# Fitting a minibinder to a surface of acids and aromatic rings

How do you cover a protein surface that is both charged and greasy? This site on a DUF3841 domain-containing protein from Lactiplantibacillus mixes glutamates and aspartates with aromatic and aliphatic side chains. Burying nonpolar groups is generally favorable, but pulling a carboxylate out of water is costly unless it finds a new partner. A binder has to manage both at once.

The target sequence is: MLLETYQHRSFIKQSGNILTTLRSRETPFEIGWNTEIRAYEWLRQQYQQHRVRLNRQHALIWAWPQSTISYPIVPHTDRRVAIVHLWLDVPDELVLLMNFEAWTIPLIGARFMEDDNIPIERDWEKLFDEAWLIQHEYAASDDWLDHQAVFPYVDRAWIKRIKYLRGYR

The starting design, a 71-residue minibinder, is: RYRFLREQGFNSPNNLRFAGFLGVKMKFPGLGLTQEQLERIGRDSMDELDERLEKTPRVAEKARELLEAMQ

Structure prediction before any mutation:
Amino acid sequence: MLLETYQHRSFIKQSGNILTTLRSRETPFEIGWNTEIRAYEWLRQQYQQHRVRLNRQHALIWAWPQSTISYPIVPHTDRRVAIVHLWLDVPDELVLLMNFEAWTIPLIGARFMEDDNIPIERDWEKLFDEAWLIQHEYAASDDWLDHQAVFPYVDRAWIKRIKYLRGYR
Amino acid sequence: RYRFLREQGFNSPNNLRFAGFLGVKMKFPGLGLTQEQLERIGRDSMDELDERLEKTPRVAEKARELLEAMQ
């Protein structure tokens, strides 16, 4: 699958062919958002159910299909930050796709369904039911239908292009 | 500090748009963004966010409910 990601330059400076991100660097709250922690932990469980086991120390890598990369993160980033833009071809069997906008629902601790009798982690499984998301207006039904991808690591052999950047601010 | 750069890439671009809209909720790990920078990104992105939210009105509804609850 052709994907794009933005990482700090230190990501590609790792030794060996397998590039990873550490879970110990997931410090999601300076403001007490327990819902963000719960959402990311839930997503790891979902990934392992749908794909493969994860290394306990490694976080998921986030990437986007090229059609969704229009978000201007680099212009809003400090010019002192050394960024690498990676173009990847990741094996499809390692990729878990989700709707771009619908991921917001778990992340803010909201529900897709208005039924409090459903455990929230079961409610969030609608994230992977794209037909349901489209029907209930959590996902676009046209060429605005956007995705994001998670996978456990980058193999250097998957890298098709590298661009070295800095933030513009 | 780049605590989250190696862990998540850019902790979902969707979060950055809603963090700017939310005003206080997003940190972009490992990119060194301050709370003020996140709020400014959200304000500067409001037109683009509004255009996208026309396509996903239930997401927009839930985000607005959160904003109202935080006031």
């Amino acid at each position: 699958m052709l994907l794009e990601t933005y990482q700090h330059r230190s990501f590609i400076k790792q030794s060996g062919n397998i590039l990873t991100t550490l879970r110990s660097r997931e410090t999601p709250f300076e403001i007490g958002w327990n819902t963000e922690i719960r959402a990311y932990e839930w997503l790891r469980q979902q990934y392992q159910q749908h794909r493969v086991r994860l290394n306990r120390q490694h976080a998921l890598i986030w990437a986007w299909p090229q059609s969704t990369i229009s978000y201007p993160i680099v212009p809003h980033t400090d010019r002192r930050v050394a960024i690498v833009h990676l173009w990847l071809d990741v094996p499809d069997e390692l990729v878990l796709l989700m709707n771009f906008e619908a991921w917001t629902i778990p992340l803010i601790g909201a529900r897709f369904m208005e039924d409090d009798n459903i455990p929230i982690e079961r409610d969030w499984e609608k994230l992977f039911d794209e037909a349901w998301l489209i029907q209930h207006e959590y996902a676009a039904s046209d060429d605005w239908l956007d995705h994001q991808a998670v996978f456990p690591y980058v193999d250097r052999a998957w890298i098709k292009r590298i661009k070295y950047l800095r933030g513009y601010r | 500090r780049y605590r989250f750069l190696r862990e998540q890439g850019f902790n979902s671009p969707n979060n950055l748009r809603f963090a700017g809209f939310l005003g206080v909720k997003m940190k972009f790990p490992g990119l060194g963004l301050t709370q003020e920078q996140l709020e400014r990104i959200g304000r500067d992105s409001m037109d683009e966010l509004d255009e996208r939210l026309e396509k996903t009105p239930r997401v927009a509804e839930k985000a607005r409910e959160l904003l109202e609850a935080m006031q």

All structures and binding changes here are computational predictions rather than laboratory observations. Each mutant is built from, and compared with, the best design so far, called the current lead. Substitutions are always in the binder.

## Helix 3 and the loop after it

Does I41->Y/T56->N bring a gain in affinity? No, it reduces predicted affinity. In binder helix 3, Y41 keeps the isoleucine's contact with target H76 and adds target I73. In the following loop, N56 rests against target E101, Y138 and A139 as threonine does, and adds a hydrogen bond to the target's A140 backbone. However, the binder shifts, and its R52 loses a salt bridge to target D146. That loss may outweigh the additions, though neither substitution can be blamed alone.

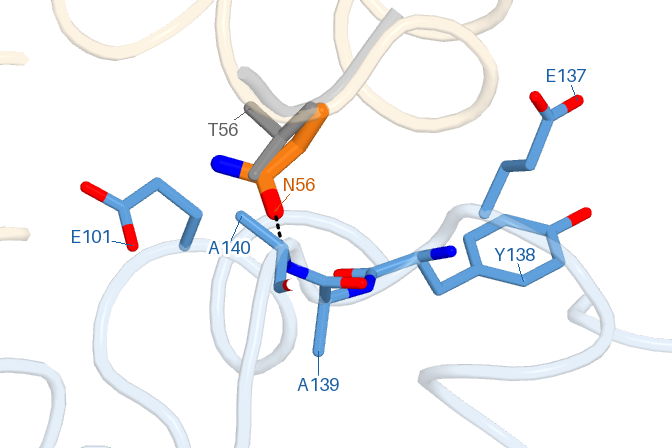
T56->N near target E101, Y138, A139 and A140, with the old side chain gray, the new one orange and target residues blue. Dashes in these pictures mark polar contacts in a single prediction; the discussion ignores those that don't recur across predictions.

## Helices 1 and 2

Does the L16->I mutant bind more or less avidly than the current lead? About equally, by prediction. The binder's placement changes, but neither isomer holds a lasting target contact from this spot in helix 2, which may be why moving the side chain's branch matters little.

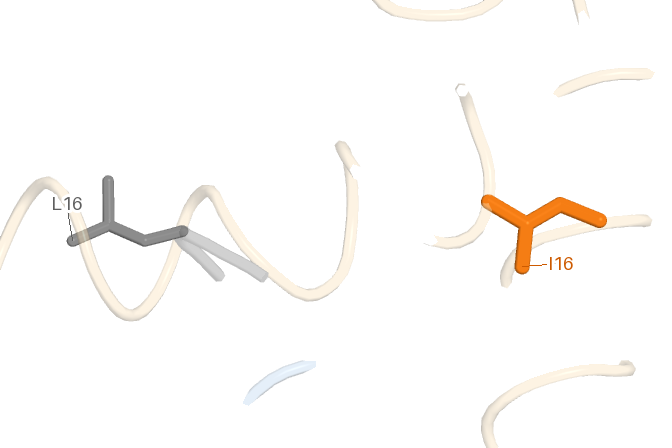
L16->I, with the old binder overlaid on the new pose and no target residue close enough to draw.

How does F4->T alter the interaction? It leaves the modelled interaction much as it is. Trading an aromatic ring for a small polar group is a big chemical change, and the binder repositions, but neither residue in helix 1 steadily engages the target.

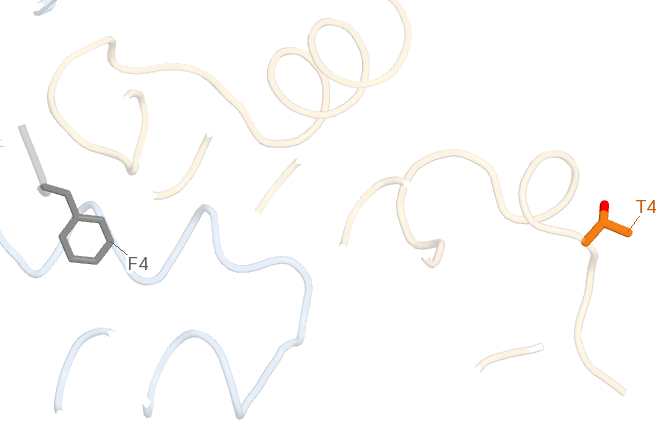
F4->T, with the old binder superimposed on the new pose and no target residue within drawing range.

Should R6->S go into affinity maturation? It is optional, as predicted binding seems unaffected. In helix 1, the serine meets target T21, whereas arginine has no regular partner. As the binder moves, its N14 reaches target W103 and its R52 loses the bridge to target D146. Gains and losses may cancel, and R6 stays.

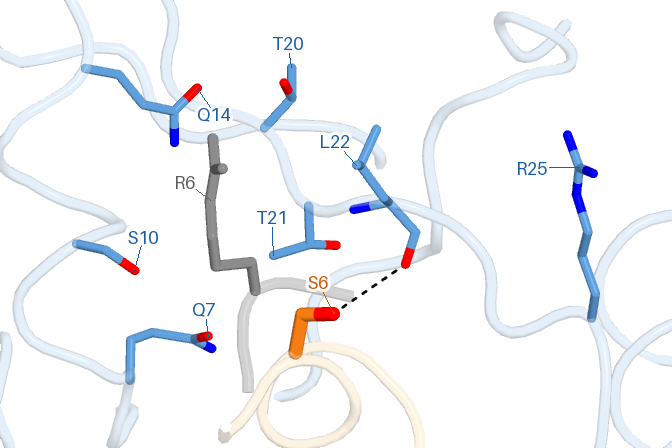
R6->S among target residues including Q7, T21 and R25.

## Basic side chains on helices 2 and 3

Is binding diminished in the K25->L/R52->T mutant? Yes, predicted binding falls. Binder position 25 has no steady contact as either lysine or leucine. Binder R52, however, lies against target F100 and forms salt bridges with target E101 and D146. The short, neutral threonine only touches E101, and the pose shifts. Lost charge pairing is the likely cause, although the paired substitutions leave that unproven.

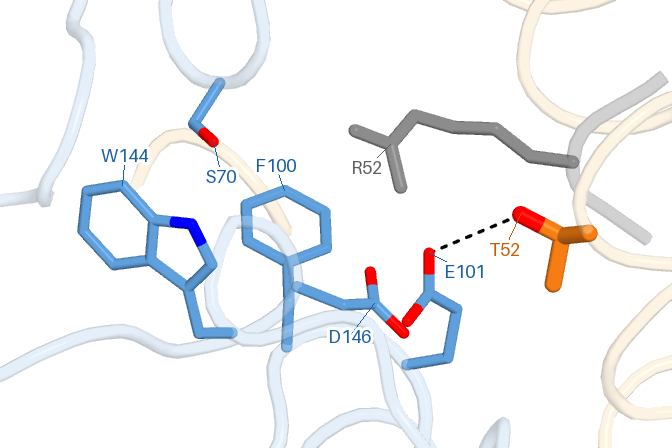
R52->T beside target F100, E101, W144 and D146.

## The binder's N-terminal end

Is Y2->E a gain-of-affinity substitution? No, computed affinity is essentially unchanged. The binder settles differently, but neither the ring nor the carboxylate finds a stable target partner from this terminal loop.

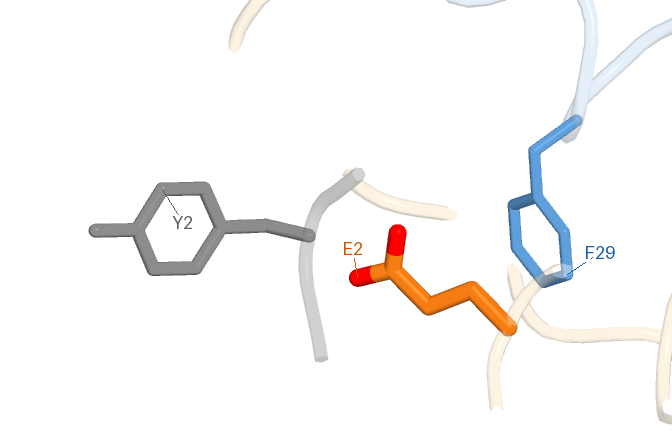
Y2->E near target F29, with the old binder laid over the new pose.

Does Q8->H make the binder hold on more or less avidly? It is expected to bind about equally. Here too the pose changes, while neither glutamine nor histidine makes a persistent target contact from helix 1.

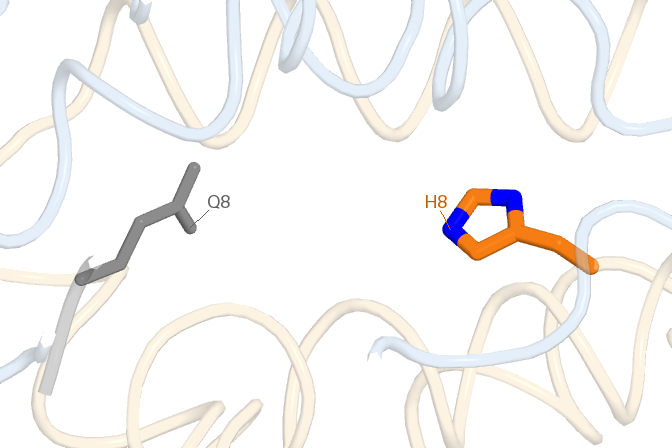
Q8->H, with the old binder overlaid on the new pose and no target residue near enough to show.

## The start of helix 4

What does P57->K do to the interaction? It greatly diminishes it, according to the prediction. Binder P57 sits against target E137 at the start of helix 4. The lysine mutant cannot be placed reliably, so its contacts are unknown. A positive charge near a glutamate sounds attractive, but proline restricts the backbone and suits a helix's first turn. That rigidity may position its neighbors for binding.

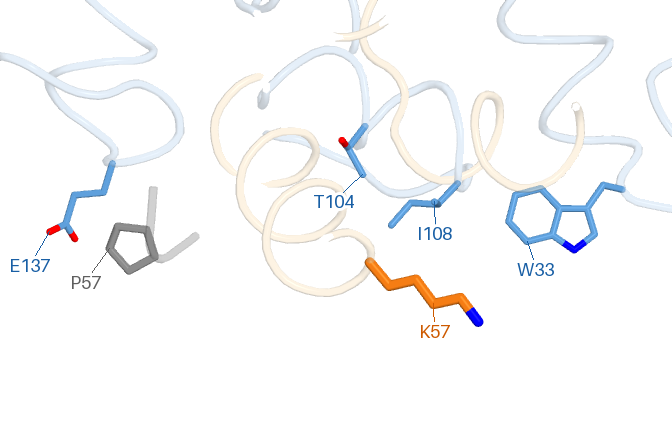
P57->K laid onto the earlier design's pose, with target W33, T104, I108 and E137.

## In and around helix 2

Does G9->Y belong in the next round of maturation? It is optional, with little predicted effect. Unlike glycine, tyrosine in the loop after helix 1 reaches target I73 and T77, hydrogen bonding to the latter. Meanwhile the binder shifts and its F28 leaves I73, so the new contacts may simply replace old ones. The starting design remains the current lead.

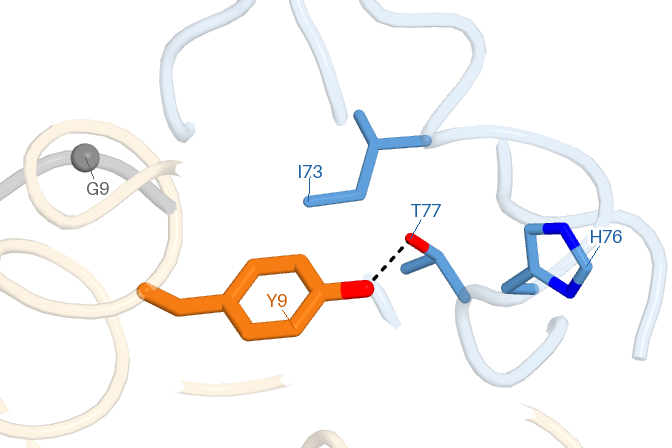
G9->Y near target I73, H76 and T77, with the old binder superimposed on the new pose.

Is binding diminished by F18->R/G23->F? No, predicted binding is enhanced, and this mutant becomes the current lead. Both positions lie in helix 2. Position 18 has no steady contact before or after, while F23 puts a ring against target F100 where glycine offers nothing. The binder resettles, bringing its F21 to target E30, its L22 to target T104 and its K25 to the target's T27 backbone. Aromatic packing is a plausible explanation, but neither substitution is tested alone.

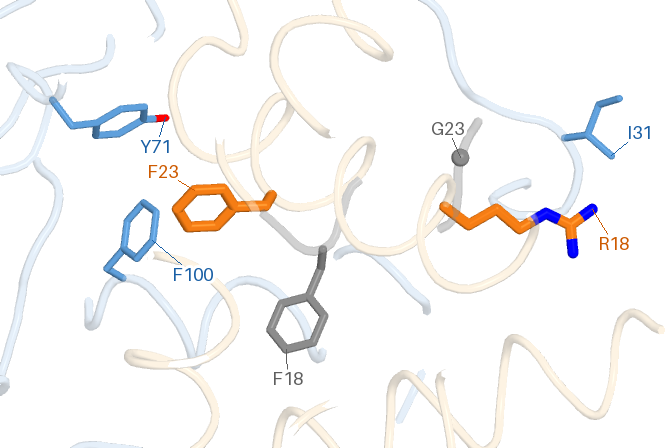
F18->R/G23->F with target I31, Y71 and F100, the old binder laid over the new pose.

## Along helices 3 and 4

Does T56->Y raise affinity? No, modelled affinity drops. Tyrosine preserves this loop position's contacts with target E101, Y138 and A139 and adds a hydrogen bond to target D146. Elsewhere, contacts are exchanged, and the losses include binder L22 with target T104 and binder K25 with target T27. Both mutants that replace T56 gain a hydrogen bond yet fare worse, suggesting that compact, branched threonine suits this turn.

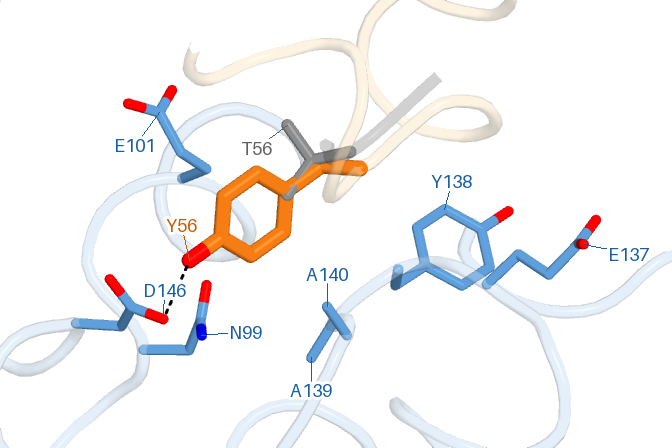
T56->Y surrounded by target residues including E101, Y138, A139 and D146.

Is the R40->Q mutant a more or less avid binder? Neither, as predicted binding is about equal. In helix 3, arginine only grazes target H76 and T77, while neutral glutamine leans on target R169. Neither arrangement appears decisive, and R40 stays.

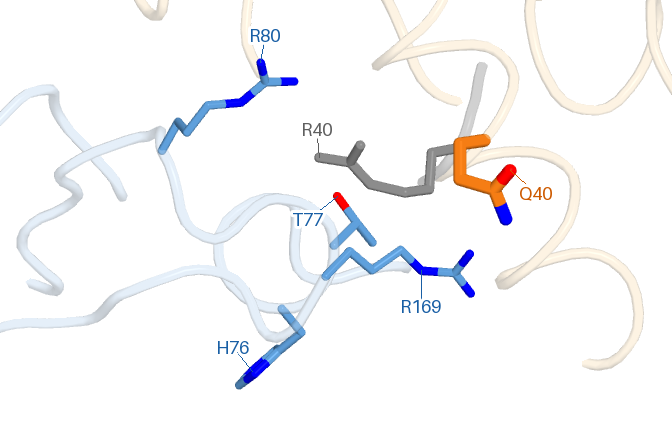
R40->Q near target H76, T77, R80 and R169.

How does M70->V affect the interaction? The computed interaction is effectively unaltered. Near the end of helix 4, methionine brushes target I31 and W33, while valine sits against I31. Either nonpolar side chain seems adequate, and M70 is retained.

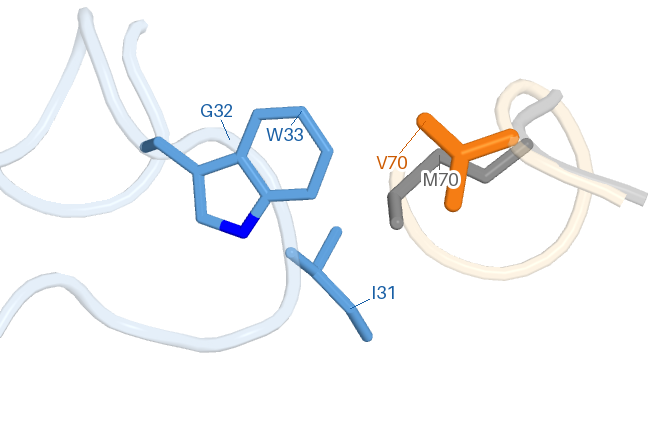
M70->V beside target I31, G32 and W33.

Should D44->I be taken into affinity maturation? No, it is predicted to undermine binding severely. The aspartate in helix 3 only skims target H76, and isoleucine makes a reasonable-looking nonpolar contact with target P72. Those local contacts do not explain so large a drop. The damage may be indirect, since binder L22, K25 and E48 lose their respective contacts with target T104, T27 and Y71.

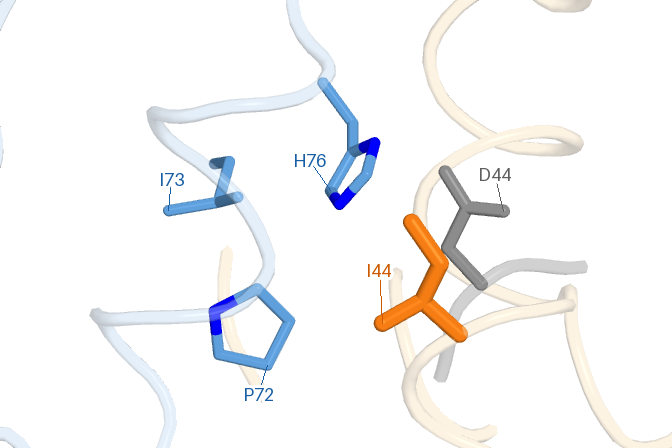
D44->I next to target P72, I73 and H76.

## Helix 4 near target W33 and I108

Does L67->F diminish binding? No, it enhances predicted binding and joins the current lead. Curiously, leucine touches target W33, whereas phenylalanine has no consistent partner in this mutant. The gains appear elsewhere: binder F23 meets target I73, binder M26 meets target W103, and binder I41 meets target P75. The larger ring may help by adjusting how the binder's helices sit together.

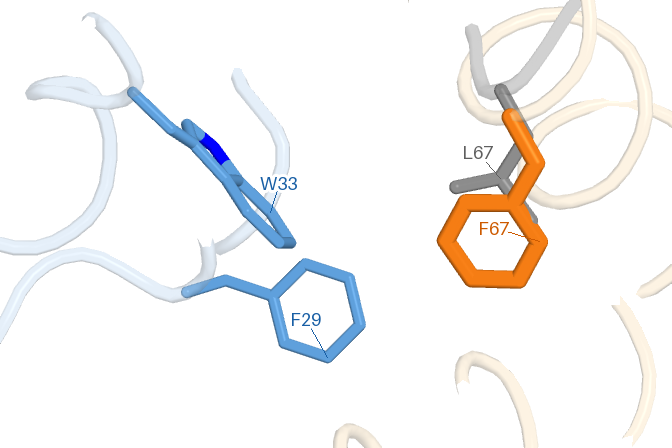
L67->F with target F29 and W33.

Is L66->A a gain-of-affinity substitution? Yes, predicted affinity improves, and alanine is carried forward. It touches target W33 and I108 just as leucine does, while binder L22 loses contact with I108. The contacts offer no clear reason for the gain, though leucine may be an awkward fit here.

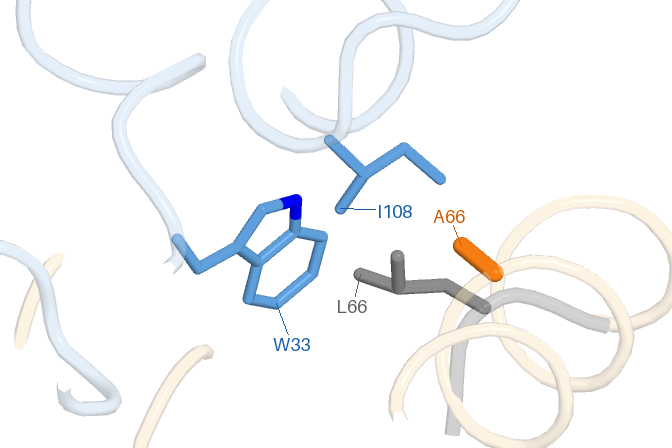
L66->A beside target W33 and I108.

Does the A66->V mutant bind more or less avidly than the current lead? More avidly in the model, so it takes over. Valine keeps target I108 but gives up target W33, as do binder F67 and M70, which touch it in the alanine design. Farther away, binder K25 gains a hydrogen bond to the target's P28 backbone, and the binder's K27 backbone gains one to target W64. Valine beats alanine, which beats leucine, so shape or intermediate size probably matters more than smallness.

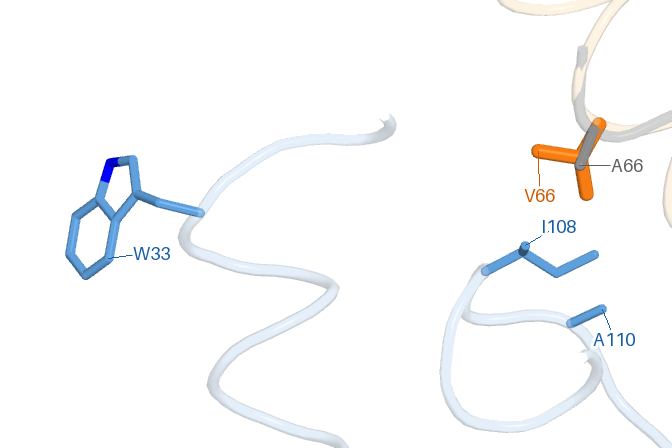
A66->V near target W33, I108 and A110.

## Helix 4 near target E114 and Y138

How does R58->W change the interaction? The predicted interaction is sharply diminished. Binder R58 forms a salt bridge with target E114, a backbone-to-backbone hydrogen bond with target E137 and a hydrogen bond to target Y138. Tryptophan instead lies against target E101, A102, I105 and Y138, bonding to the Y138 backbone. The E114 and E137 links vanish, and binder E51 and R52 both leave target W144. Broad packing apparently cannot replace this polar network.

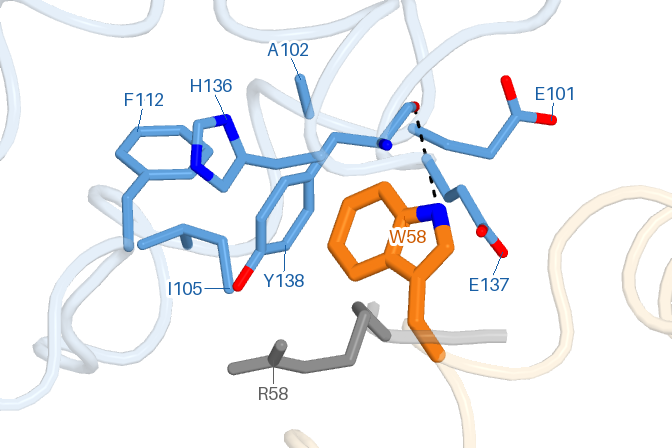
R58->W among target residues including E101, A102, I105, E137 and Y138.

## The whole interface

The best design carries F18->R/G23->F/L66->V/L67->F and is predicted to bind far better than the start, with a confidently modelled interface.

Its sequence is: RYRFLREQGFNSPNNLRRAGFLFVKMKFPGLGLTQEQLERIGRDSMDELDERLEKTPRVAEKAREVFEAMQ

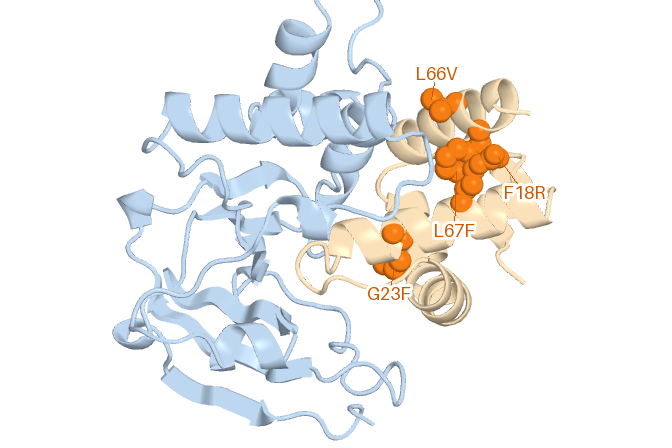
The final complex, with the target pale blue, the binder pale orange and side chains that differ from the start as orange spheres.

The predictions favor long, basic side chains facing the target's acids. Binder R52 pairs with target E101 and D146, binder K55 with target D142, and binder R58 and K62 with target E114. In the final model, binder R17 and R18 also pair with target E30. The evidence is strongest for R58, the only one of these replaced on its own. The turn into helix 4 does best with compact T56 and rigid P57.

For the nonpolar surface, the predictions favor hydrophobic side chains on helices 2 and 4. Binder F23 and M26 cover target F100, with M26 extending to target W103, T104 and L107. Valine is the best residue tried at binder position 66, facing target I108, and phenylalanine is preferred at 67, which ends up against target I31. Binder positions 2, 4, 6, 8, 9, 16, 40 and 70 tolerate the substitutions tried.

The models argue against removing the arginine at 52 or 58, disturbing the turn at 56 and 57, or putting isoleucine at 44. They also caution against judging a side chain by its own new contacts, because on this target a local gain often comes with losses elsewhere in the interface.